# Redesigning a Minibinder Interface Against a GNAT-Family Acetyltransferase

The target is a bacterial acetyltransferase of the GNAT family.

Target sequence: MALIEAGTPVGILAHAEGRTVGWCSVAPRETYRKLSRQQDDTEAGIWSIVCFYVPKASRGSGLASALLDAAIDHAFANGARTIEAYPVDKASPSYRFMGFRNMFVARGFHEIGMAGSRRHVMRLER

Starting binder sequence: QPFKLKGLNKKDPAGRALLDAIQEFLPVALLDIDNPEDRKEYKKLLKELKKRRKDVKEFAKQFPKEIRTTIKEYTKELFGFLEQQLQDAEDAQ

Computed backbone of the complex, before any changes:
Amino acid sequence: MALIEAGTPVGILAHAEGRTVGWCSVAPRETYRKLSRQQDDTEAGIWSIVCFYVPKASRGSGLASALLDAAIDHAFANGARTIEAYPVDKASPSYRFMGFRNMFVARGFHEIGMAGSRRHVMRLER
Amino acid sequence: QPFKLKGLNKKDPAGRALLDAIQEFLPVALLDIDNPEDRKEYKKLLKELKKRRKDVKEFAKQFPKEIRTTIKEYTKELFGFLEQQLQDAEDAQ
Repeated sequence: MALIEAGTPVGILAHAEGRTVGWCSVAPRETYRKLSRQQDDTEAGIWSIVCFYVPKASRGSGLASALLDAAIDHAFANGARTIEAYPVDKASPSYRFMGFRNMFVARGFHEIGMAGSRRHVMRLER
Repeated sequence: QPFKLKGLNKKDPAGRALLDAIQEFLPVALLDIDNPEDRKEYKKLLKELKKRRKDVKEFAKQFPKEIRTTIKEYTKELFGFLEQQLQDAEDAQ
């Protein structure tokens, strides 16, 4: 059972012109039931970025990058020591909602392995 | 100018709704579509999800009013993406 702290994020919403236009999910890794079943609870302070929603009308506008930057800042501001993400190569036809590897490399993430055949497991540490 | 960004937590109804929506898709979205055993489970879970989401408008009503439109758009787009991902993998087989 996880303790819920005030201000701990579970996602980032983006607004433009008074409307919600996108989001991404960012939270402690144990928040995501599928991820928390990996059995390795010895690494404290790991937060996951798992999904982006960037609607078709907002693509090419910088929204995904803005969401990623906000998610990184929020995670570290709230106690993350490590941020983990699972992006794909830009050419991949699959899992594109996880983000693209190059976006994460540009922000200093390093690859530690693969999740399946297409997703890179990437981490950024303080 | 371009975007105002807001962090959400579990006490925020919009945050709870976002987390719940993501948790519903993650079991499908995290499977390895290129692994034949995972692909079988993917098909099964996607079919079950399609049944639960037959009426996206009805599904969206259980969420706070201010995010209902966004939830409907997200659900349709992610659902379409998961279906296309499966089709692409089967075509490459």

Every structure and every effect described here was computed with a structure prediction model, and none has been confirmed by experiment.

## Gln23Asn, Leu26Gly and Leu30Ser

The first variant changed three positions on the binder's helix 1 in the starting sequence, which served as the first working design: Gln23Asn, Leu26Gly and Leu30Ser. The modelled interface deteriorated, and the working design was kept. Asn23 still hydrogen-bonded to the backbone of target Thr31, as Gln23 had. Gly26, however, lost Leu26's packing against target Tyr32, and Ser30 made only faint contact with target Lys34 and Arg119, where Leu30 had packed on the lysine and hydrogen-bonded to the arginine through its own backbone. The likeliest reason is the loss of two nonpolar side chains, though the three mutations were not separated.

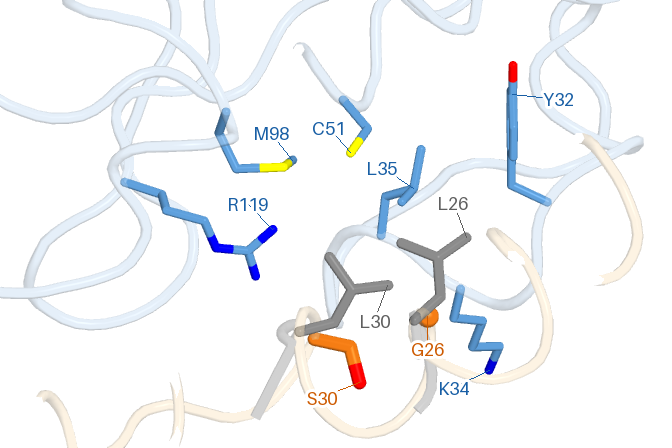
Close-up of Leu30Ser and Leu26Gly, with the old side chains in gray, the new ones in orange, and target residues Tyr32, Lys34, Leu35, Cys51, Met98 and Arg119 in blue. These views use one predicted model apiece and draw its polar contacts as dashes; only those that persist from model to model count as bonds in the text.

## Lys4Trp, Gln23Trp and Ala29Thr

This variant combined Lys4Trp on strand 1 with Gln23Trp and Ala29Thr on helix 1. The modelled interface deteriorated severely, so the working design stayed in place. There, Lys4 paired backbone to backbone with target His15, the Gln23 side chain bonded to the backbone of Thr31, and Ala29 packed on Phe97. The model could not place the variant reliably, so its new contacts cannot be read. Two bulky tryptophans may have been hard to accommodate, but the share of each mutation is unknown.

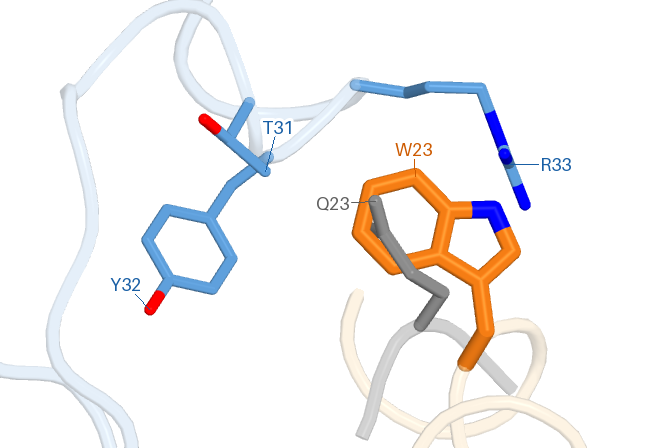
Close-up of Gln23Trp, with the variant laid onto the earlier design's pose, near target residues Thr31, Tyr32 and Arg33.

## Leu5Trp, Leu18Ala and Asp32Ser

Here Leu5Trp on strand 1 was joined by Leu18Ala on helix 1 and Asp32Ser in the loop that follows. A large deterioration of the modelled interface resulted, and the variant was set aside. In the working design, Leu5 packed among target Ile12, Ala14, Ala66 and Ala70, Leu18 lay against Trp23, and Asp32 hydrogen-bonded to Ser117. No dependable placement emerged for the variant. Tryptophan is much larger than leucine and may have been too big for its surroundings, but the other two mutations could have contributed as well.

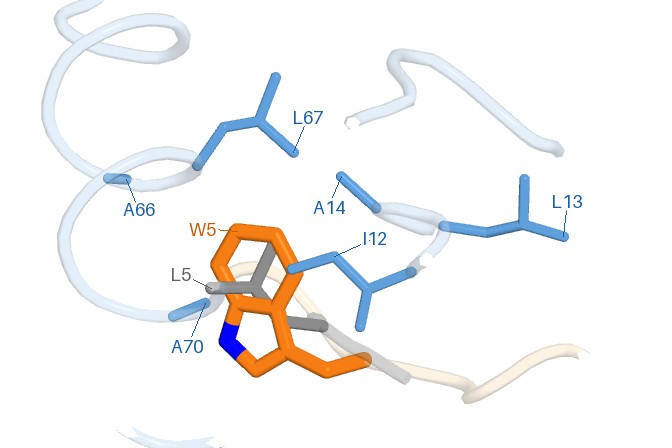
Close-up of Leu5Trp, with target residues Ile12, Leu13, Ala14, Ala66, Leu67 and Ala70.

## Ala29Met

A single mutation on helix 1, Ala29Met, was tried next. The modelled interface improved, and this variant became the working design. Ala29 had packed on target Phe97; Met29 kept that contact and added Cys51. Binder Asp34 also came to pack on Ser117, while two hydrogen bonds to Tyr95 disappeared, one from the backbone of Ile33 and one from the side chain of Gln85. Because nothing else was changed, the gain belongs to this mutation. Methionine's longer nonpolar side chain probably suited this largely nonpolar spot better than alanine's short one.

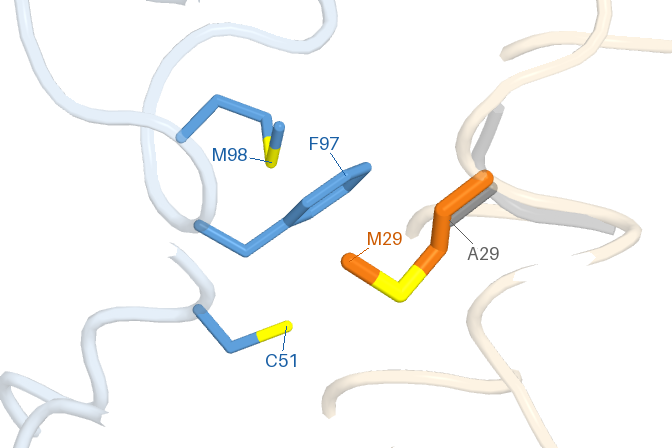
Close-up of Ala29Met, with target residues Cys51, Phe97 and Met98.

## Lys6Tyr, Thr70Ser and Ile71Glu

One mutation on strand 1, Lys6Tyr, was combined with two on helix 3, Thr70Ser and Ile71Glu. The modelled interface deteriorated sharply, and Met29 remained in a working design that was otherwise untouched. Tyr6 preserved the backbone pairing with target Leu13 and even packed on His15. On helix 3, Ser70 lost Thr70's packing on Trp23 and Tyr53 and its hydrogen bond to the backbone of Thr20, and Glu71 no longer touched Trp23 as Ile71 had. A smaller side chain and a charged one probably offered Trp23 less, although the effects remain entangled.

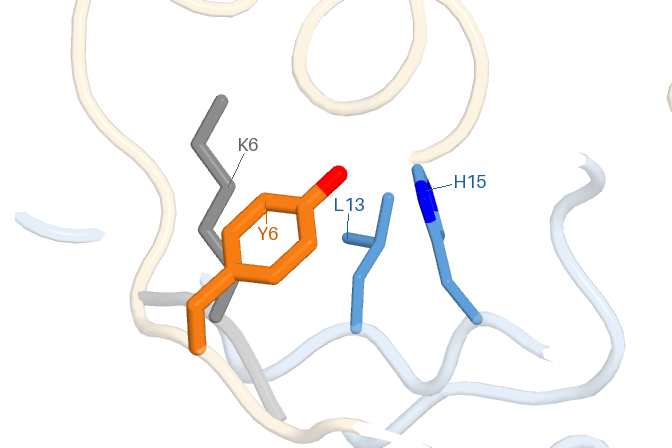
Close-up of Lys6Tyr, with target residues Leu13 and His15.

## Lys11Pro and Asp32Thr

This variant altered two loop positions, with Lys11Pro and Asp32Thr. Again the modelled interface became far worse, and the working design did not change. Pro11 lost Lys11's contact with target Gly7, and neighbouring Lys10 lost its backbone pairing with Thr8. Asp32 had packed on Gly116 and Ser117 and hydrogen-bonded to both the side chain and the backbone of Ser117; Thr32 only grazed Tyr95, Gly116 and Arg119. Threonine lacks aspartate's negative charge and may be a weaker polar partner here, but the proline could also have done harm.

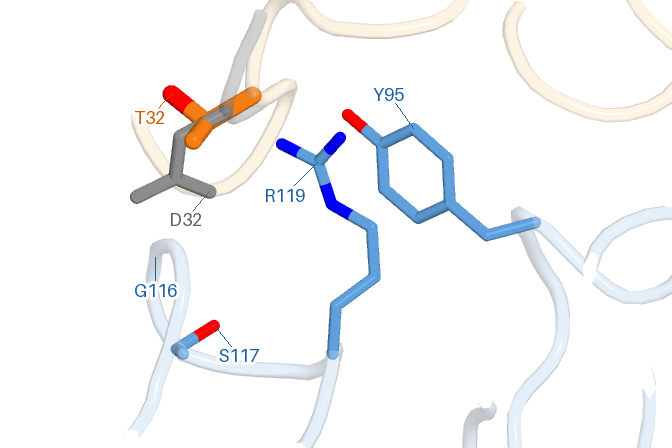
Close-up of Asp32Thr, with target residues Tyr95, Gly116, Ser117 and Arg119.

## Leu8Ile and Asp32Ile

Leu8Ile on strand 1 was paired with Asp32Ile in the loop. The outcome was a large deterioration of the modelled interface, and the variant was dropped. Leu8 had paired through its backbone with target Val10 and Gly11 while packing on Leu13, and Asp32 had held Ser117. The model gave no trustworthy arrangement for the variant. Isoleucine closely matches leucine in size and polarity, whereas at position 32 it replaces a charged side chain with a nonpolar one. The second change is therefore the more suspect, though this was not tested separately.

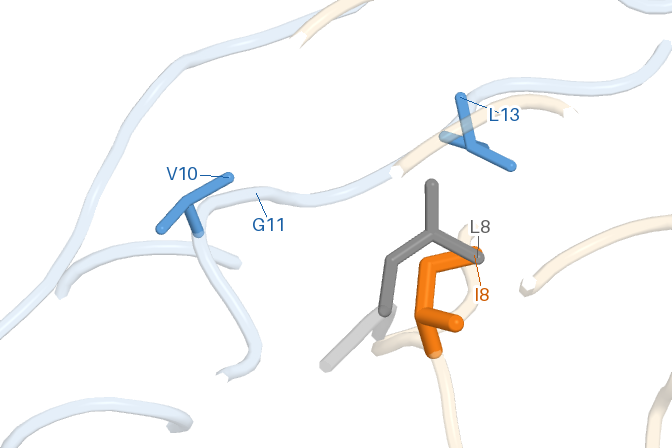
Close-up of Leu8Ile, with target residues Val10, Gly11 and Leu13.

## Ile71Tyr and Tyr74Val

Two nearby positions on helix 3 were changed, Ile71Tyr and Tyr74Val. The modelled interface deteriorated plainly, leaving the working design as it was. Val74 still packed on target Tyr53 but lost Tyr74's contact with Trp23, and Tyr71 found no steady partner. On helix 1, the contacts of Leu19 and Gln23 with Thr31 also vanished, despite a new contact between Ile22 and Trp23. Valine is smaller than tyrosine and not aromatic, which may explain the poorer fit beside Trp23; the part played by Tyr71 is unresolved.

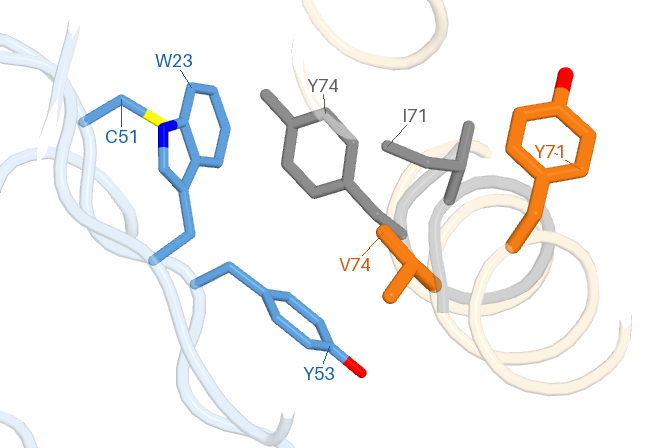
Close-up of Tyr74Val and Ile71Tyr, with target residues Trp23, Cys51 and Tyr53.

## Lys11Asp and Leu19Tyr

Lys11Asp in the loop was tested together with Leu19Tyr on helix 1. The modelled interface deteriorated, and neither mutation was carried forward. Tyr19 kept Leu19's packing on target Val10 but exchanged Thr31 for Trp23, while Asp11 lost the contact with Gly7. The whole binder shifted in its predicted pose, and the backbone pairings of Leu8 with Val10 and Lys10 with Thr8 were lost. With so much moving at once, the contacts do not show which mutation was responsible.

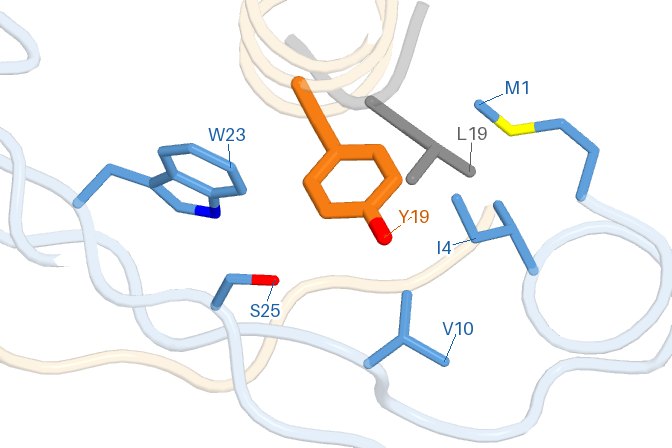
Close-up of Leu19Tyr, with the old binder laid onto the new pose, near target residues Met1, Ile4, Val10, Trp23 and Ser25.

## Leu8Val, Asn9Ser and Tyr74Phe

This variant carried Leu8Val and Asn9Ser on strand 1 and Tyr74Phe on helix 3. The modelled interface was essentially unchanged, so the working design was retained. Val8 kept the backbone pairing with target Val10 and Gly11 and the packing on Leu13, and it also touched Gly11. Ser9 stayed against Gly7, just as Asn9 had. Phe74 held on to Trp23 and Tyr53 and added Cys51. Tyrosine and phenylalanine share an aromatic ring, so the hydroxyl at position 74 was probably dispensable.

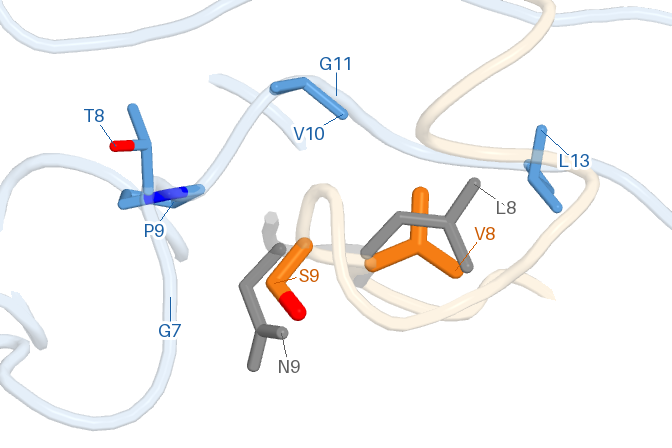
Close-up of Leu8Val and Asn9Ser, with target residues Gly7, Thr8, Pro9, Val10, Gly11 and Leu13.

## Gln1Gly and Leu19Phe

Gln1Gly at the binder's start was combined with Leu19Phe on helix 1. The modelled interface improved, and both mutations entered the working design. Gln1 had scarcely touched target Ser61, and Gly1 touched nothing steadily. Phe19 kept Leu19's packing on Val10 and Thr31 and extended it to Tyr32. Elsewhere, Ile33 regained its backbone hydrogen bond to Tyr95, while Asp32 and Thr70 each lost a hydrogen bond to the target's backbone. Phenylalanine's larger, nonpolar aromatic side chain is the likelier source of the gain, although the pair was not split.

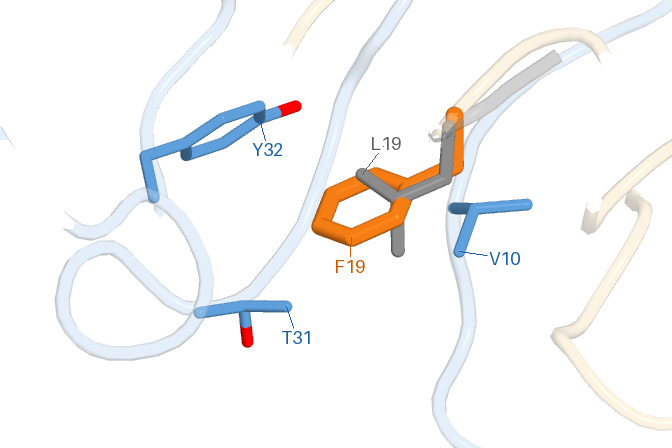
Close-up of Leu19Phe, with target residues Val10, Thr31 and Tyr32.

## Lys6Ala and Leu82Gln

Strand 1 received Lys6Ala, and helix 3 received Leu82Gln. This produced a severe deterioration in the modelled interface, and the working design was kept. Ala6 preserved the backbone pairing with target Leu13. Gln82 barely reached Phe97, on which Leu82 had packed, and nearby Leu78 lost its own contact with the same residue. A polar glutamine probably suits the nonpolar ring of Phe97 less well than leucine, but a contribution from Lys6Ala cannot be excluded.

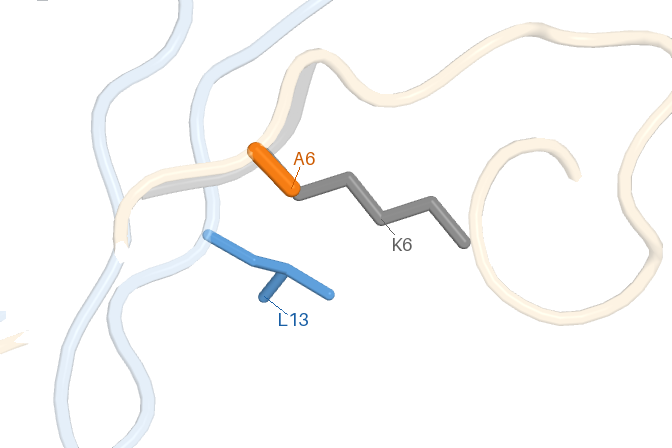
Close-up of Lys6Ala, with target residue Leu13.

## Phe19Ala, Leu26Phe and Asp32Met

The next variant brought together Phe19Ala and Leu26Phe on helix 1 and Asp32Met in the loop. The modelled interface deteriorated greatly, and none of the three was adopted. Until then, Phe19 had packed on target Val10, Thr31 and Tyr32, Leu26 had also rested on Tyr32, and Asp32 had bonded to Ser117. The model could not settle on a position for the variant. It had given up a large aromatic side chain and a negative charge together, and either loss could plausibly have been costly.

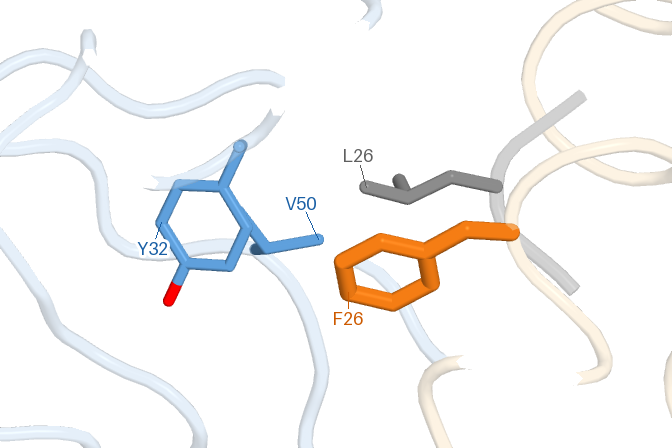
Close-up of Leu26Phe, with the variant laid onto the earlier design's pose, near target residues Tyr32 and Val50.

## Leu8Val, Ile22Phe and Tyr74Phe

Leu8Val on strand 1, Ile22Phe on helix 1 and Tyr74Phe on helix 3 were introduced together. The modelled interface improved, and all three mutations joined the working design. Val8 kept Leu8's backbone pairing and its packing on target Leu13. Ile22 had touched Tyr32 and Cys51; Phe22 packed on Trp23, Val50 and Cys51. Phe74 retained its earlier partners and added Phe97, while Phe19 gained Trp23. More aromatic surface around Trp23 may account for the gain. Leu8Val and Tyr74Phe had made no difference alongside Asn9Ser in an earlier background, which points to Ile22Phe without proving it.

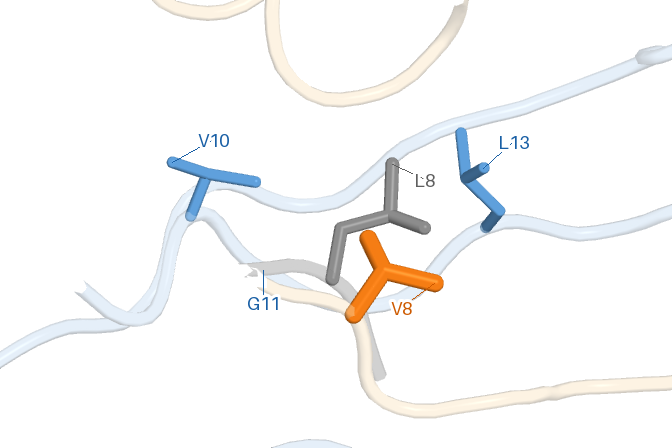
Close-up of Leu8Val, with target residues Val10, Gly11 and Leu13.

## Lys6Glu and Arg68Ala

This variant paired Lys6Glu on strand 1 with Arg68Ala on helix 3. The modelled interface deteriorated, and the working design stood. Glu6 kept the backbone pairing with target Leu13 and gained a hydrogen bond to His15. Position 68 had no steady target contact before or after. Meanwhile, Phe19 lost Trp23, Phe74 lost Phe97 and Phe81 lost Ser94. The added polar contact may not have made up for the reduced aromatic packing, but the two mutations were not separated.

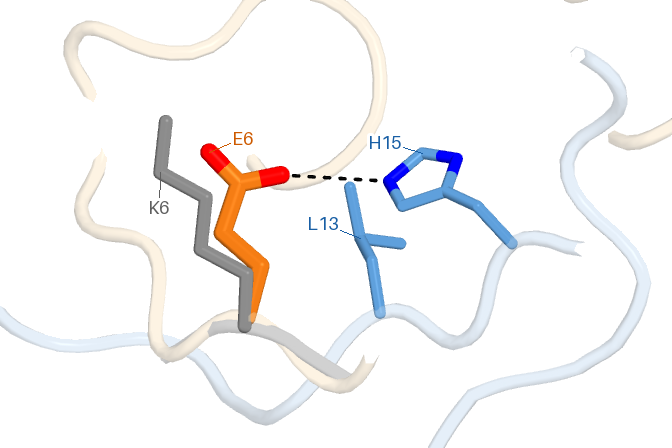
Close-up of Lys6Glu, with target residues Leu13 and His15.

## Lys4Arg and Asn9Ser

Two strand 1 positions were altered, Lys4Arg and Asn9Ser. The modelled interface held about level, and the working design was not replaced. Arg4 maintained the backbone pairing with target His15, and Ser9 packed on Gly7 as Asn9 had. The one listed loss was Pro27's contact with Lys34. Arginine and lysine are both long and positively charged, so little change at position 4 is unsurprising.

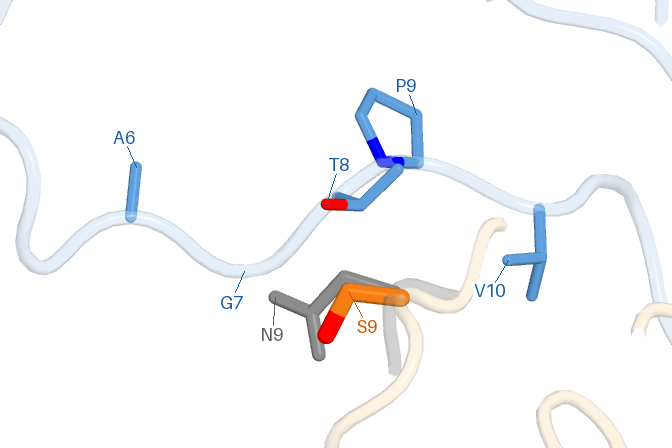
Close-up of Asn9Ser, with target residues Ala6, Gly7, Thr8, Pro9 and Val10.

## Lys10Leu, Thr70Phe and Glu73Ser

Lys10Leu in the loop was combined with Thr70Phe and Glu73Ser on helix 3. Overall, the modelled interface neither gained nor lost appreciably, so the working design continued. Leu10 kept its backbone pairing with target Thr8 and its packing on Val10, and it added Leu3 and Ile4. Phe70 packed on Thr20, Val21, Gly22, Trp23, Tyr53 and Pro55, where Thr70 had made only light contact. Position 73 still just brushed Tyr53. Against these gains, Phe19 and Phe22 both lost Trp23, which may have offset the benefit of the new aromatic side chain.

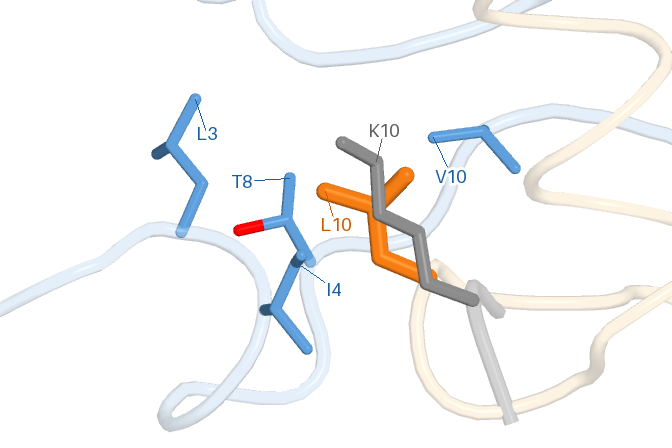
Close-up of Lys10Leu in the variant with Thr70Phe and Glu73Ser, with target residues Leu3, Ile4, Thr8 and Val10.

## Lys10Leu

Lys10Leu was then tested alone in the same working design. The modelled interface deteriorated, and Lys10 was retained. Leu10 made the same broader contacts with target Leu3, Ile4, Thr8 and Val10, backbone pairing included, while Phe19 lost Trp23. The contacts do not adequately explain the decline, since the local packing had grown. Compared with the preceding variant, the result suggests that Thr70Phe and Glu73Ser together compensated for Lys10Leu, without showing which of them mattered.

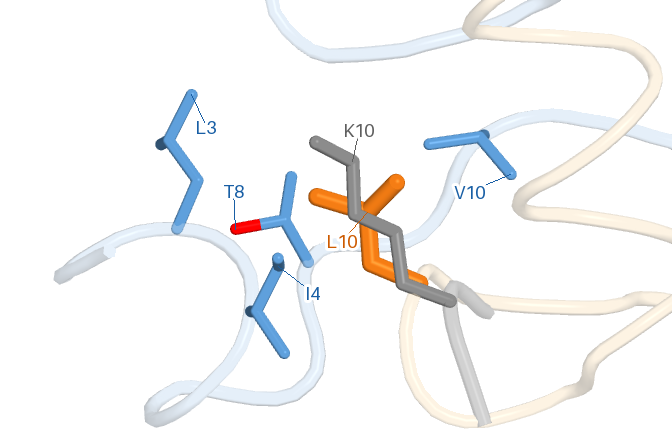
Close-up of Lys10Leu as a single mutation, with target residues Leu3, Ile4, Thr8 and Val10.

## Lys6Glu and Thr70Phe

The last variant joined Lys6Glu on strand 1 to Thr70Phe on helix 3. The modelled interface came out much the same, and the working design was left unaltered. Glu6 again paired with target Leu13 through its backbone and hydrogen-bonded to His15. Phe70 again spread over Thr20, Val21, Gly22, Trp23, Tyr53 and Pro55, and Glu77 gained contacts with Tyr53. Phe19 and Phe22 once more lost Trp23. The new aromatic side chain may simply have taken over packing that the other two had supplied.

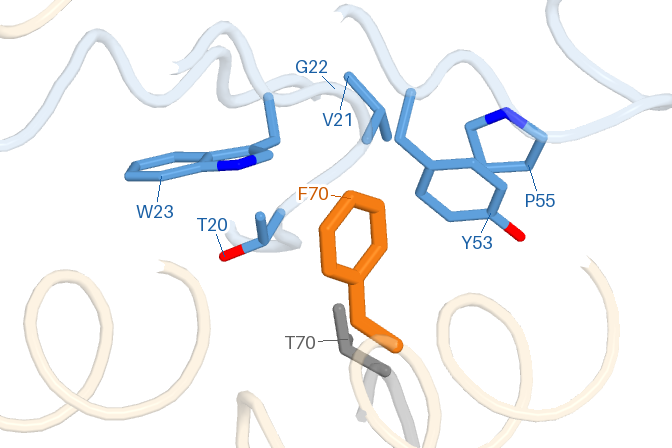
Close-up of Thr70Phe, with target residues Thr20, Val21, Gly22, Trp23, Tyr53 and Pro55.

## The Final Design

The best design overall was the variant that introduced Leu8Val, Ile22Phe and Tyr74Phe. It also carried Ala29Met, Gln1Gly and Leu19Phe from earlier rounds, and its modelled interface was far better than that of the starting design.

Final binder sequence: GPFKLKGVNKKDPAGRALFDAFQEFLPVMLLDIDNPEDRKEYKKLLKELKKRRKDVKEFAKQFPKEIRTTIKEFTKELFGFLEQQLQDAEDAQ

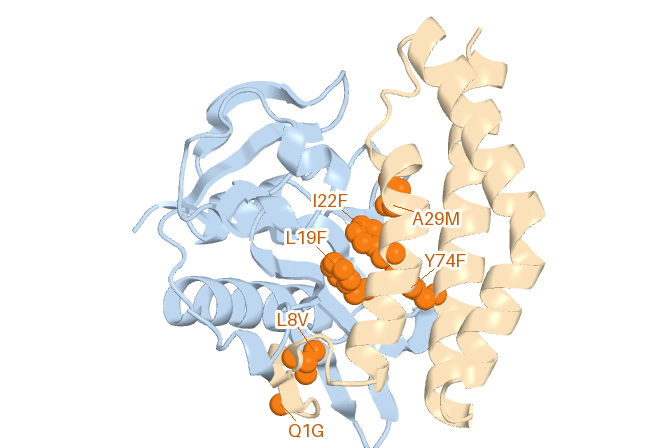
The whole final complex, with the target in pale blue, the binder in pale orange, and the side chains that differ from the start shown as orange spheres.

## What This Target Wants from a Binder

The predictions favor a nonpolar, largely aromatic surface against target Trp23 and its neighbours. Binder positions 19, 22 and 74 carry much of it, and phenylalanine appeared at all three in the best design. Valine at 74, and tyrosine or alanine at 19, came with poorer interfaces, always alongside other mutations. Phenylalanine at 70 also packed widely but brought no net gain in the combinations tried. At position 29, methionine is the clearest lesson, because it improved the modelled interface alone.

Strand 1 contributes mainly through backbone pairing with target residues 10 to 15. Position 8 accepted valine, position 9 accepted serine and position 4 accepted arginine with little predicted cost. Intact pairing was not sufficient, however: several variants kept it at position 6 and still declined. Leucine at position 5 sits among small target residues, and the one variant with tryptophan there fared badly. Lysine is favored at position 10, where leucine alone was worse despite its extra contacts.

In the loop, the safest choice is to keep Asp32, which hydrogen-bonds to target Ser117. Serine, threonine, isoleucine and methionine there all accompanied severe losses, although each came with other mutations. Asp34, which was never varied, forms a predicted salt bridge with target Arg118.

The predictions therefore advise against trimming nonpolar side chains at positions 26 and 30, placing a polar one at 82 near target Phe97, or removing the aspartate at 32. They also caution against judging a mutation by its number of new contacts, since packing gained in one place was often lost in another.